Antibody variants against a LuxR family transcriptional regulator

The target is a LuxR family transcriptional regulator from Actinomycetes, possibly a single domain of the full protein. The binding site spans several strands and their neighboring loops. The binder is an antibody Fv, with its heavy chain (HC) and light chain (LC) each numbered sequentially.

Target sequence: MLSHSLVSLADELLADARAAHTGRSAKTLHGGRDHALRQTLLAFAAGKRTGKHESPGEATLQVLRGKVVLSTDDGVWEGTEGEYLVLPAQQHDLEAVEDAVVLLTTAVTTHSEA

Starting design: VH: QVQLQESGPGLVKPSETLSLTCTVSGFKKLGSGIHWVRQAPGKGLEWLGVIEWEYVEFYNTPFTSRLTISVDTSKNQFSLKLSSVTAADTAVYYCARSYKSGMDHWGQGTLVTVSS VL: EIVLTQSPDFQSVTPKEKVTITCRASQSVESKLHWYQQKPDQSPKLLIKHASTLESGIPSRFSGSGSGTDFTLTINSLEAEDAATYYCQQSYDDKQTFGQGTKLEIK

Computed backbone of the complex, before any changes:
């Protein structure tokens, strides 16, 4: 069995994000490169963002700390602690309005060419 | 066929930002990680970081304060920017691809010299 | 940080001999340990993935074993072209690391 304290990890990752050049930090909770299911904890210092990009497959976002804004060409979603979003297939950008931690869950079909 | 090619200036002045591009072809980006690895003259391999398929980056601890790895999906180009360089950053810089495993494809490397 | 320590740092070897290189991890990396060969003025080349799986196109005289913290690369009947530096690398942690390298030279 593998387990994590998301509360403790969130504190650690926020400290790391504040010290990082990018203002971001991450930790893989499960999955990695050889699994179809991947769960990653992401921390952002206030004002930092991912930049516009697409999800590689089905993905969800759960806000564990703070407040984030997800933007697409079609609109904006704001989320605070406890809120949840199925990520859109189109390009999106995630920004931390305040110091924030989110849980990103991604599922990719294992039927791939490369 | 998977191919990677590093490009960028070979000479960078101290305190400036080292900027390199890795152009990638011959595979789907999904499921892959693009790594940056450097090797100072006469020294071993040093892992710098990786950008993976949710555009999540991981960095080697000594570089978290100076390093940015990013991607331009419209051009299949990955970038490395290392700020505030010193002579200690002189090295051959490689980009490499991993897919579920180790780094199975490598670029040829590009030498970057940090000198006044 | 997971530190990988290789042994030996350097070895002078005779063709057709069996060569053993070890890699010890500071904590378990399970089987997420890979071996690379680097010849002078060349990019590294993946030899062994996941501790023991030979990469396609690599000669069968190369083999890998181990799990957890102790790993071995074996070259069974060394050839002259195997003179190179060998590195282990772990992908278990988000922050990946290489061993310091083992240089093999032919006597």
């Amino acid at each position: 069995m593998l387990s994590h304290s998301l509360v403790s990890l969130a504190d650690e990752l926020l400290a790391d994000a504040r010290a990082a050049h990018t203002g971001r930090s991450a930790k893989t909770l499960h999955g990695g490169r050889d699994h179809a299911l991947r769960q990653t904890l992401l921390a952002f210092a206030a004002g930092k963002r991912t930049g516009k990009h697409e999800s590689p497959g089905e993905a969800t976002l759960q806000v564990l700390r703070g407040k984030v804004v997800l933007s697409t060409d079609d609109g904006v979603w704001e989320g605070t602690e406890g809120e949840y979003l199925v990520l859109p297939a189109q390009q999106h950008d995630l920004e931390a309005v305040e110091d924030a931690v989110v849980l990103l869950t991604t599922a990719v079909t294992t039927h791939s060419e490369a | 066929q998977v191919q990677l090619q590093e490009s960028g200036p070979g000479l960078v002045k101290p305190s400036e930002t080292l900027s390199l591009t890795c152009t990638v072809s011959g595979f789907k980006k999904l499921g892959s990680g693009i790594h940056w690895v450097r090797q100072a003259p006469g020294k071993g391999l040093e892992w710098l970081g990786v950008i993976e398929w949710e555009y999540v980056e991981f960095y080697n601890t000594p570089f978290t304060s100076r390093l940015t790895i990013s991607v331009d999906t419209s051009k299949n180009q990955f970038s490395l920017k290392l700020s505030s360089v010193t002579a200690a950053d002189t090295a051959v810089y490689y980009c490499a691809r991993s897919y579920k495993s180790g780094m199975d494809h490598w670029g040829q490397g590009t030498l970057v010299t940090v000198s006044s | 940080e997971i530190v990988l320590t290789q042994s030996p740092d350097f070895q002078s070897v005779t063709p057709k001999e069996k060569v053993t290189i070890t890699c010890r991890a500071s904590q378990s990396v399970e089987s997420k340990l890979h071996w690379y060969q680097q010849k002078p003025d060349q990019s590294p080349k993946l030899l062994i993935k996941h501790a023991s799986t030979l990469e396609s196109g690599i000669p069968s005289r190369f083999s890998g074993s181990g799990s957890g913290t102790d790993f071995t690369l074996t070259i069974n009947s060394l050839e002259a072209e195997d003179a190179a530096t060998y590195y282990c690398q772990q992908s278990y942690d988000d922050k990946q690391t290489f061993g310091q390298g083992t240089k093999l030279e032919i006597k």

All structures and binding effects described here are computed, and none is measured.

The site presents several arginines. In the starting design, HC E52 forms salt bridges with target R33 and R38, and HC E57 pairs with target R24. Aromatic residues of CDR-H2 cover the surface around target T22, A26, H53 and P56, while LC D94 hydrogen-bonds to target T28. Each design below is made from the best design so far and compared with it.

1. With HC G31->Y in CDR-H1, predicted affinity rises. Glycine makes no lasting contact, whereas tyrosine lies against target R33, D34 and V108. The ring probably fills unused space beside these loops, outweighing a lost contact between HC L30 and target P56. The mutation is carried forward.

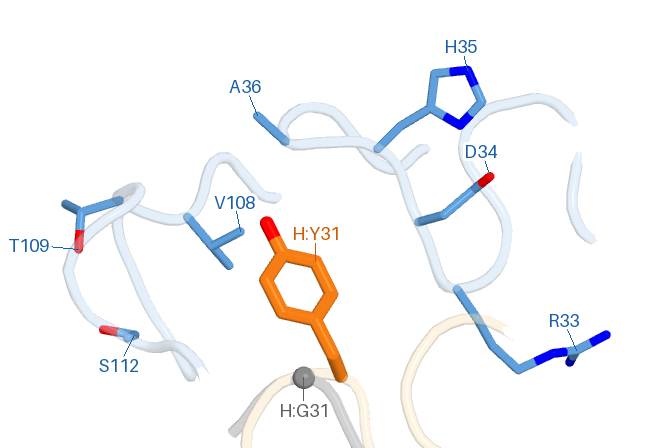
HC G31->Y near target R33, D34 and V108, with the old side chain in gray, the new one in orange and target residues in blue. The close-ups each come from a single predicted structure, whose polar contacts are dashed; only those that persist from model to model count as bonds in the text.

2. HC W53->Q in CDR-H2 is predicted to be tolerated, with no clear gain. Glutamine meets target P56 as tryptophan does, and HC E54 gains contact with target L104. A large ring thus appears unnecessary for covering the proline. The best design so far keeps tryptophan.

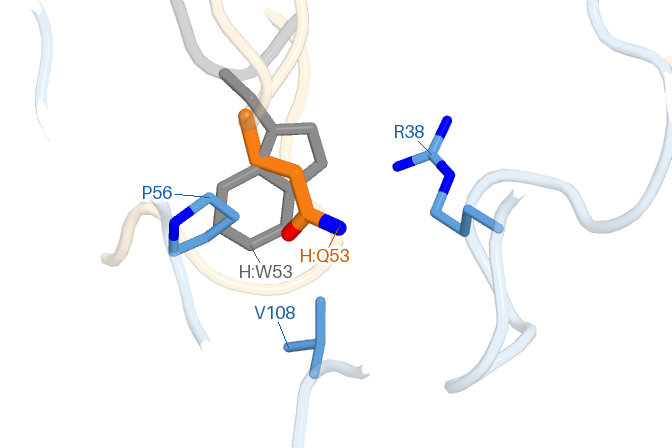
HC W53->Q with target R38, P56 and V108.

3. HC S98->Y in CDR-H3 is computed to be unfavorable. Serine has no steady partner, while tyrosine reaches target R33, and HC Y55 picks up target T50. However, HC Y31 and E52 lose their packing against target R33, and HC L30 leaves target V108. The bulky ring may displace better contacts than it supplies, and serine stays.

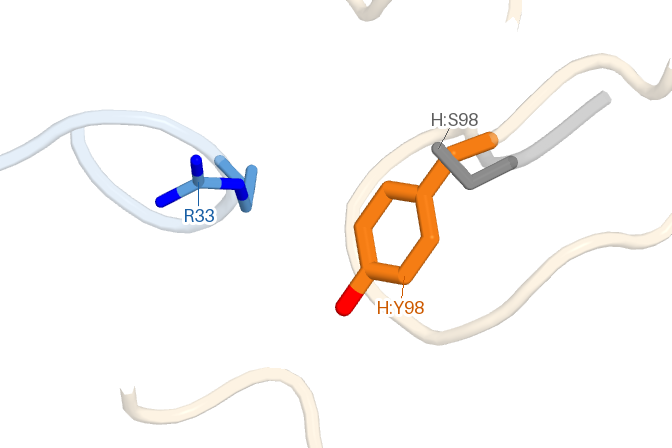
HC S98->Y with target R33.

4. When HC V56->E in CDR-H2 is combined with LC D94->T in CDR-L3, predicted affinity falls sharply. Beforehand, the valine touches target L42 and the aspartate hydrogen-bonds to the backbone and side chain of target T28. The mutant cannot be placed reliably on the target, so its contacts are unknown. A charge beside leucine or disrupted hydrogen bonding could each be costly, and neither mutation is kept.

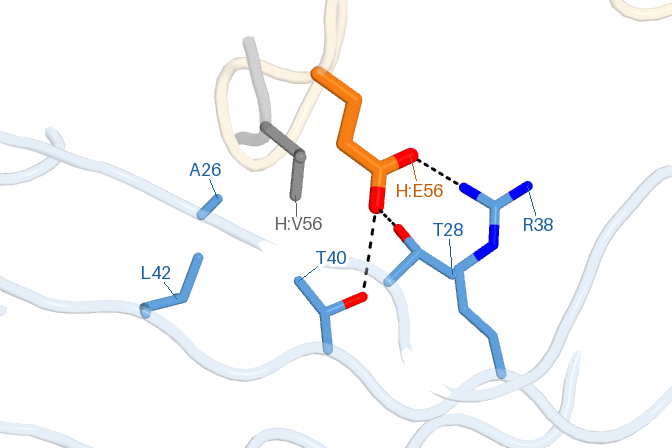
HC V56->E with target R38, T40 and L42.

5. HC K100->Q in CDR-H3 leaves predicted affinity about level. Lysine rests against target D34, while glutamine only grazes that residue and target R33, T110 and H111. Contacts from HC Y31 and LC S91 to target R33, and from HC L30 to target V108, also disappear. The contacts do not explain why these losses cost so little. Lysine is retained.

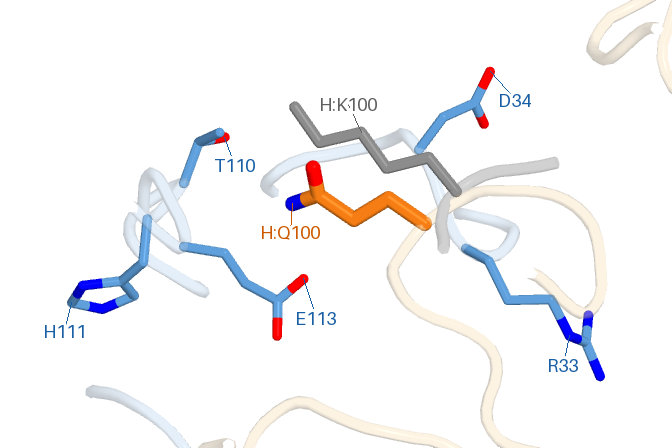
HC K100->Q with target R33, D34, T110 and H111.

6. LC S91->E in CDR-L3 is computed to be neutral. A hydrogen bond from the serine backbone to target R33 gives way to a salt bridge with the same arginine. An acid suits this partner, but exchanging one polar interaction for another seems to yield no net benefit, and the mutation is set aside.

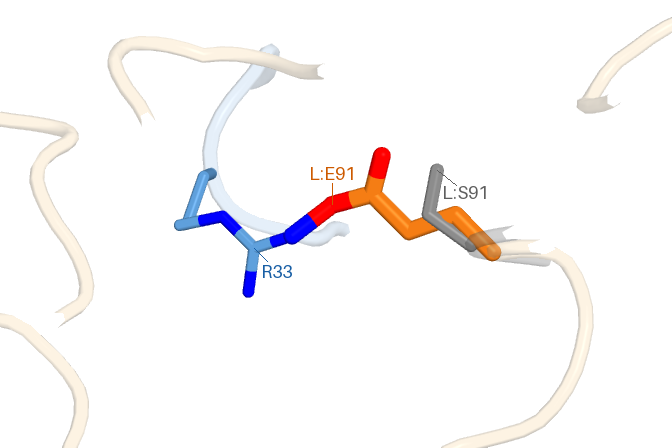
LC S91->E with target R33.

7. The design carrying HC S98->I comes out behind in the prediction. Unlike serine, isoleucine contacts target R33, and the binder shifts position. HC Y31 gains target P56 and the HC E54 backbone bonds to target H53, but the same packing against target R33 and V108 is lost as in design 3. Aromatic and branched side chains both appear to crowd this position, which remains serine.

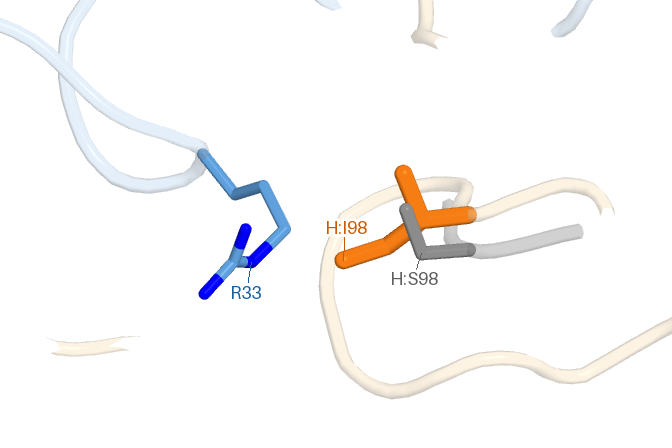
HC S98->I with target R33.

8. LC K32->R in CDR-L1 is expected neither to help nor to hurt. Lysine only brushes target D34 and H35, whereas arginine forms a salt bridge with that aspartate. Meanwhile HC E52 loses its packing against target R33, which may cancel the gain. The best design so far is unchanged.

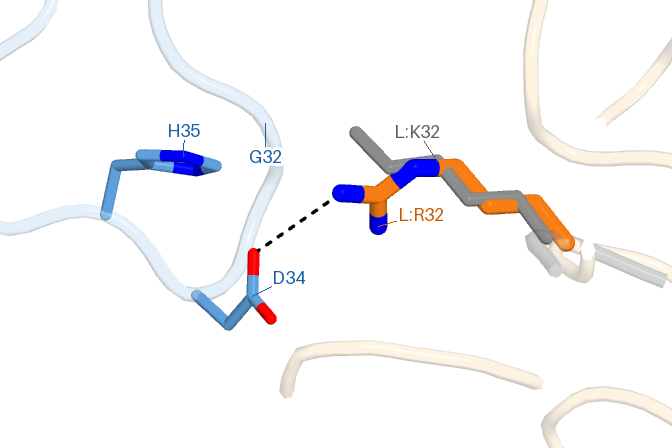
LC K32->R with target G32, D34 and H35.

9. LC D94->L is predicted to be severely damaging. Leucine is similar in shape to aspartate, but its side chain cannot accept hydrogen bonds from target T28. No dependable model of the complex emerges. Because this mutation stands alone, it suggests that those bonds anchor the binder, and aspartate is kept.

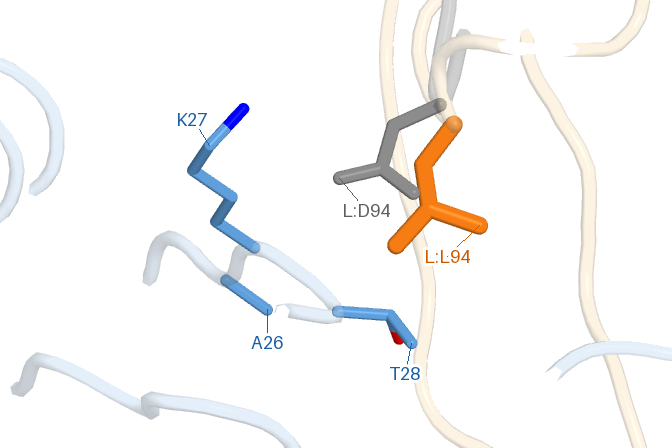
LC D94->L with target A26, K27 and T28.

10. Together, HC E52->D in CDR-H2 and LC S91->D in CDR-L3 are computed to be favorable. HC E52 bridges target R33 and R38, while the shorter aspartate pairs only with the latter. LC D91 preserves the backbone hydrogen bond to target R33 and also lies against it. In addition, HC Y31 bonds to the backbone of target H35, and HC E54 meets target P56. Giving each arginine its own acidic neighbor may improve the fit, although neither mutation can be credited alone. Both are carried forward.

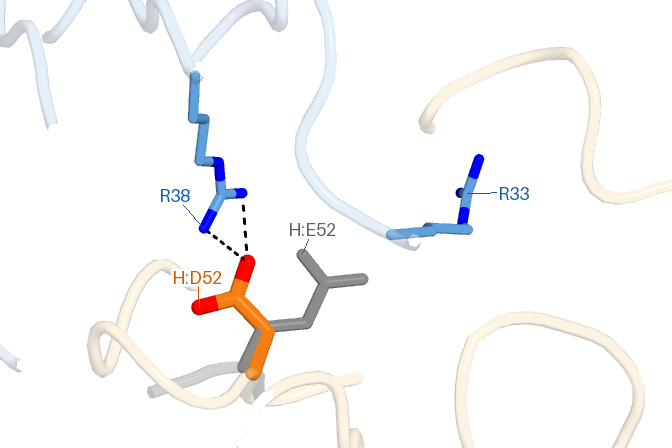
HC E52->D with target R33 and R38.

11. The design with HC F58->V in CDR-H2 and LC Q96->W in CDR-L3 comes out far behind in the prediction. Phenylalanine covers target A26, whereas the smaller valine holds no stable contact. Tryptophan, like the glutamine it replaces, scarcely reaches target R33. Lost nonpolar contact, poorly accommodated bulk or both may be responsible, and the pair is dropped.

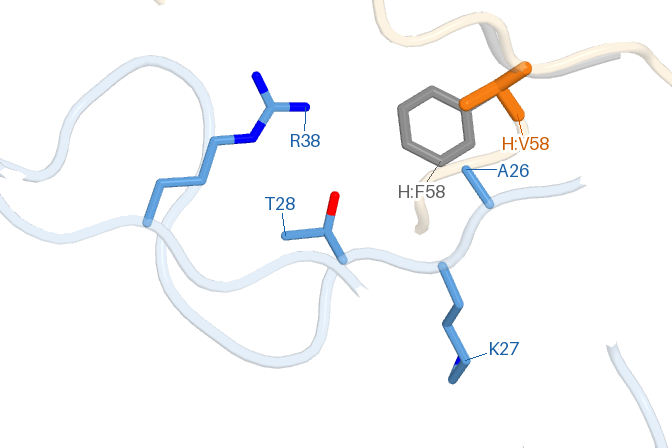
HC F58->V with target A26, K27, T28 and R38.

12. Combining HC Y59->Q in CDR-H2 with LC D94->S is expected to hurt greatly. The original tyrosine leans on target T22 and the aspartate bonds to target T28, but the mutant's binding arrangement is too uncertain to describe. The result fits a need for aspartate at LC 94, as in designs 4 and 9, though losing the tyrosine may contribute. Neither mutation is adopted.

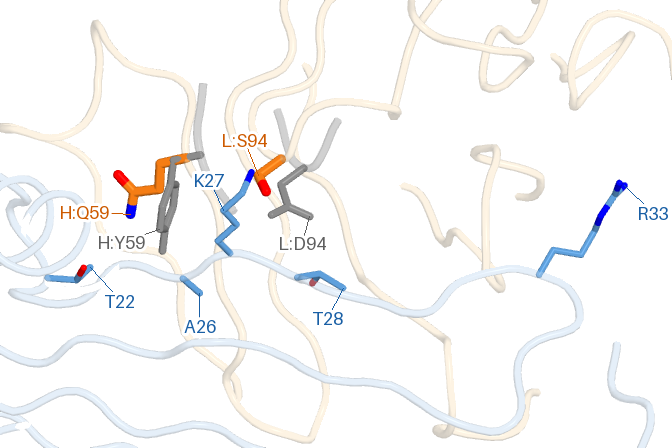
LC D94->S and HC Y59->Q with target T22, K27 and T28.

13. With HC Y55->H in CDR-H2, predicted affinity falls. Both rings contact target H53, so the visible differences lie elsewhere. HC Y31 loses its contacts with target R33 and H35, and LC D91 loses its backbone bond to target R33. New contacts from LC H50 to target R33 and from HC L30 to target P56 apparently do not compensate. The smaller ring may seat the binder differently, and tyrosine stays.

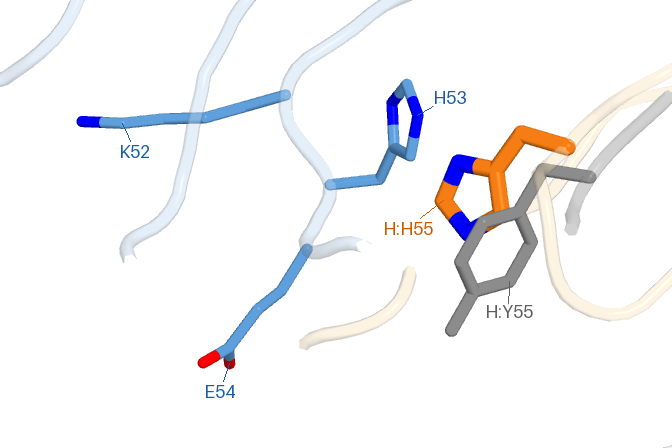
HC Y55->H with target K52, H53 and E54.

14. HC E54->D in CDR-H2 comes out about even in the prediction. The shorter acid keeps the salt bridge to target R38 and the contact with target P56, but gives up the hydrogen bond to target T106. Nearby contacts reshuffle: for example, HC D52 gains target R33 as HC K100 loses it, and HC W53 trades target R38 for T106. Preserving the charge may be enough here. Glutamate is retained.

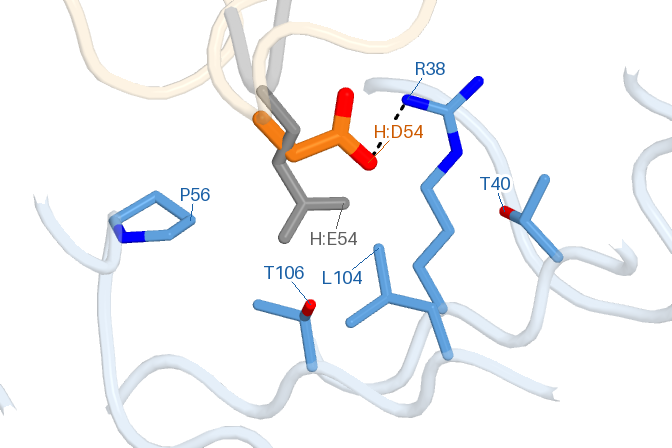
HC E54->D with target R38, P56 and T106.

15. LC D93->W in CDR-L3 is predicted to be advantageous. Aspartate makes only glancing contact with target K27 and R33, whereas with tryptophan the backbone hydrogen-bonds to target R33. LC D91 also gains a salt bridge to that arginine, and HC V56 meets target R38. The benefit may therefore come from a better-positioned loop more than from the ring's own contacts. The mutation is kept.

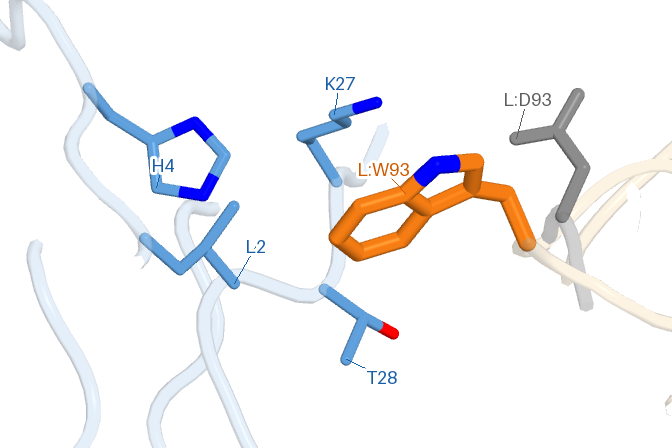
LC D93->W with target L2, H4, K27 and T28.

Design 15 is the best overall and comes out far ahead of the starting design in the prediction, with a confidently modelled interface. It carries HC G31->Y, HC E52->D, LC S91->D and LC D93->W.

Final design: VH: QVQLQESGPGLVKPSETLSLTCTVSGFKKLYSGIHWVRQAPGKGLEWLGVIDWEYVEFYNTPFTSRLTISVDTSKNQFSLKLSSVTAADTAVYYCARSYKSGMDHWGQGTLVTVSS VL: EIVLTQSPDFQSVTPKEKVTITCRASQSVESKLHWYQQKPDQSPKLLIKHASTLESGIPSRFSGSGSGTDFTLTINSLEAEDAATYYCQQDYWDKQTFGQGTKLEIK

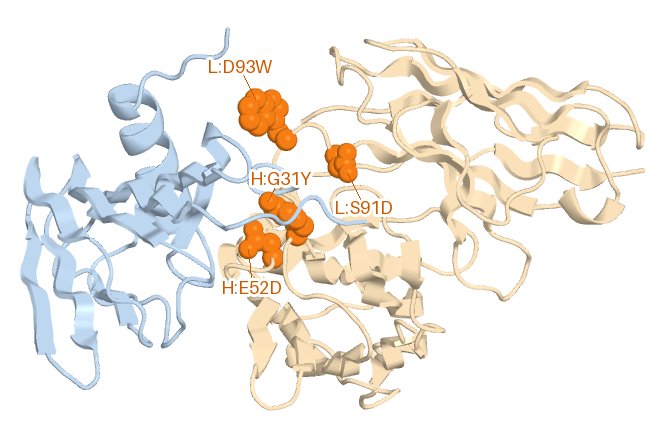
The final complex, with the target in pale blue, the binder in pale orange and side chains that differ from the start as orange spheres.

For this target, the predictions favor acids facing the arginines: HC D52 and either glutamate or aspartate at HC 54 for target R38, LC D91 for target R33, and HC E57, which is never varied, for target R24. The clearest preference is for aspartate at LC 94, hydrogen-bonded to target T28. Around these polar contacts, the predictions favor tyrosine at HC 31 against the target R33 to H35 loop, tyrosine at HC 55 against target H53, and tryptophan at LC 93. HC V56, F58 and Y59 are prudent to keep, although each is changed only alongside another mutation. HC 53 and HC 100 tolerate glutamine.

The predictions argue against replacing LC D94, adding bulk at HC 98 or placing histidine at HC 55. An extra salt bridge alone does not ensure higher predicted affinity, so each new contact should be weighed against those it displaces, especially around target R33.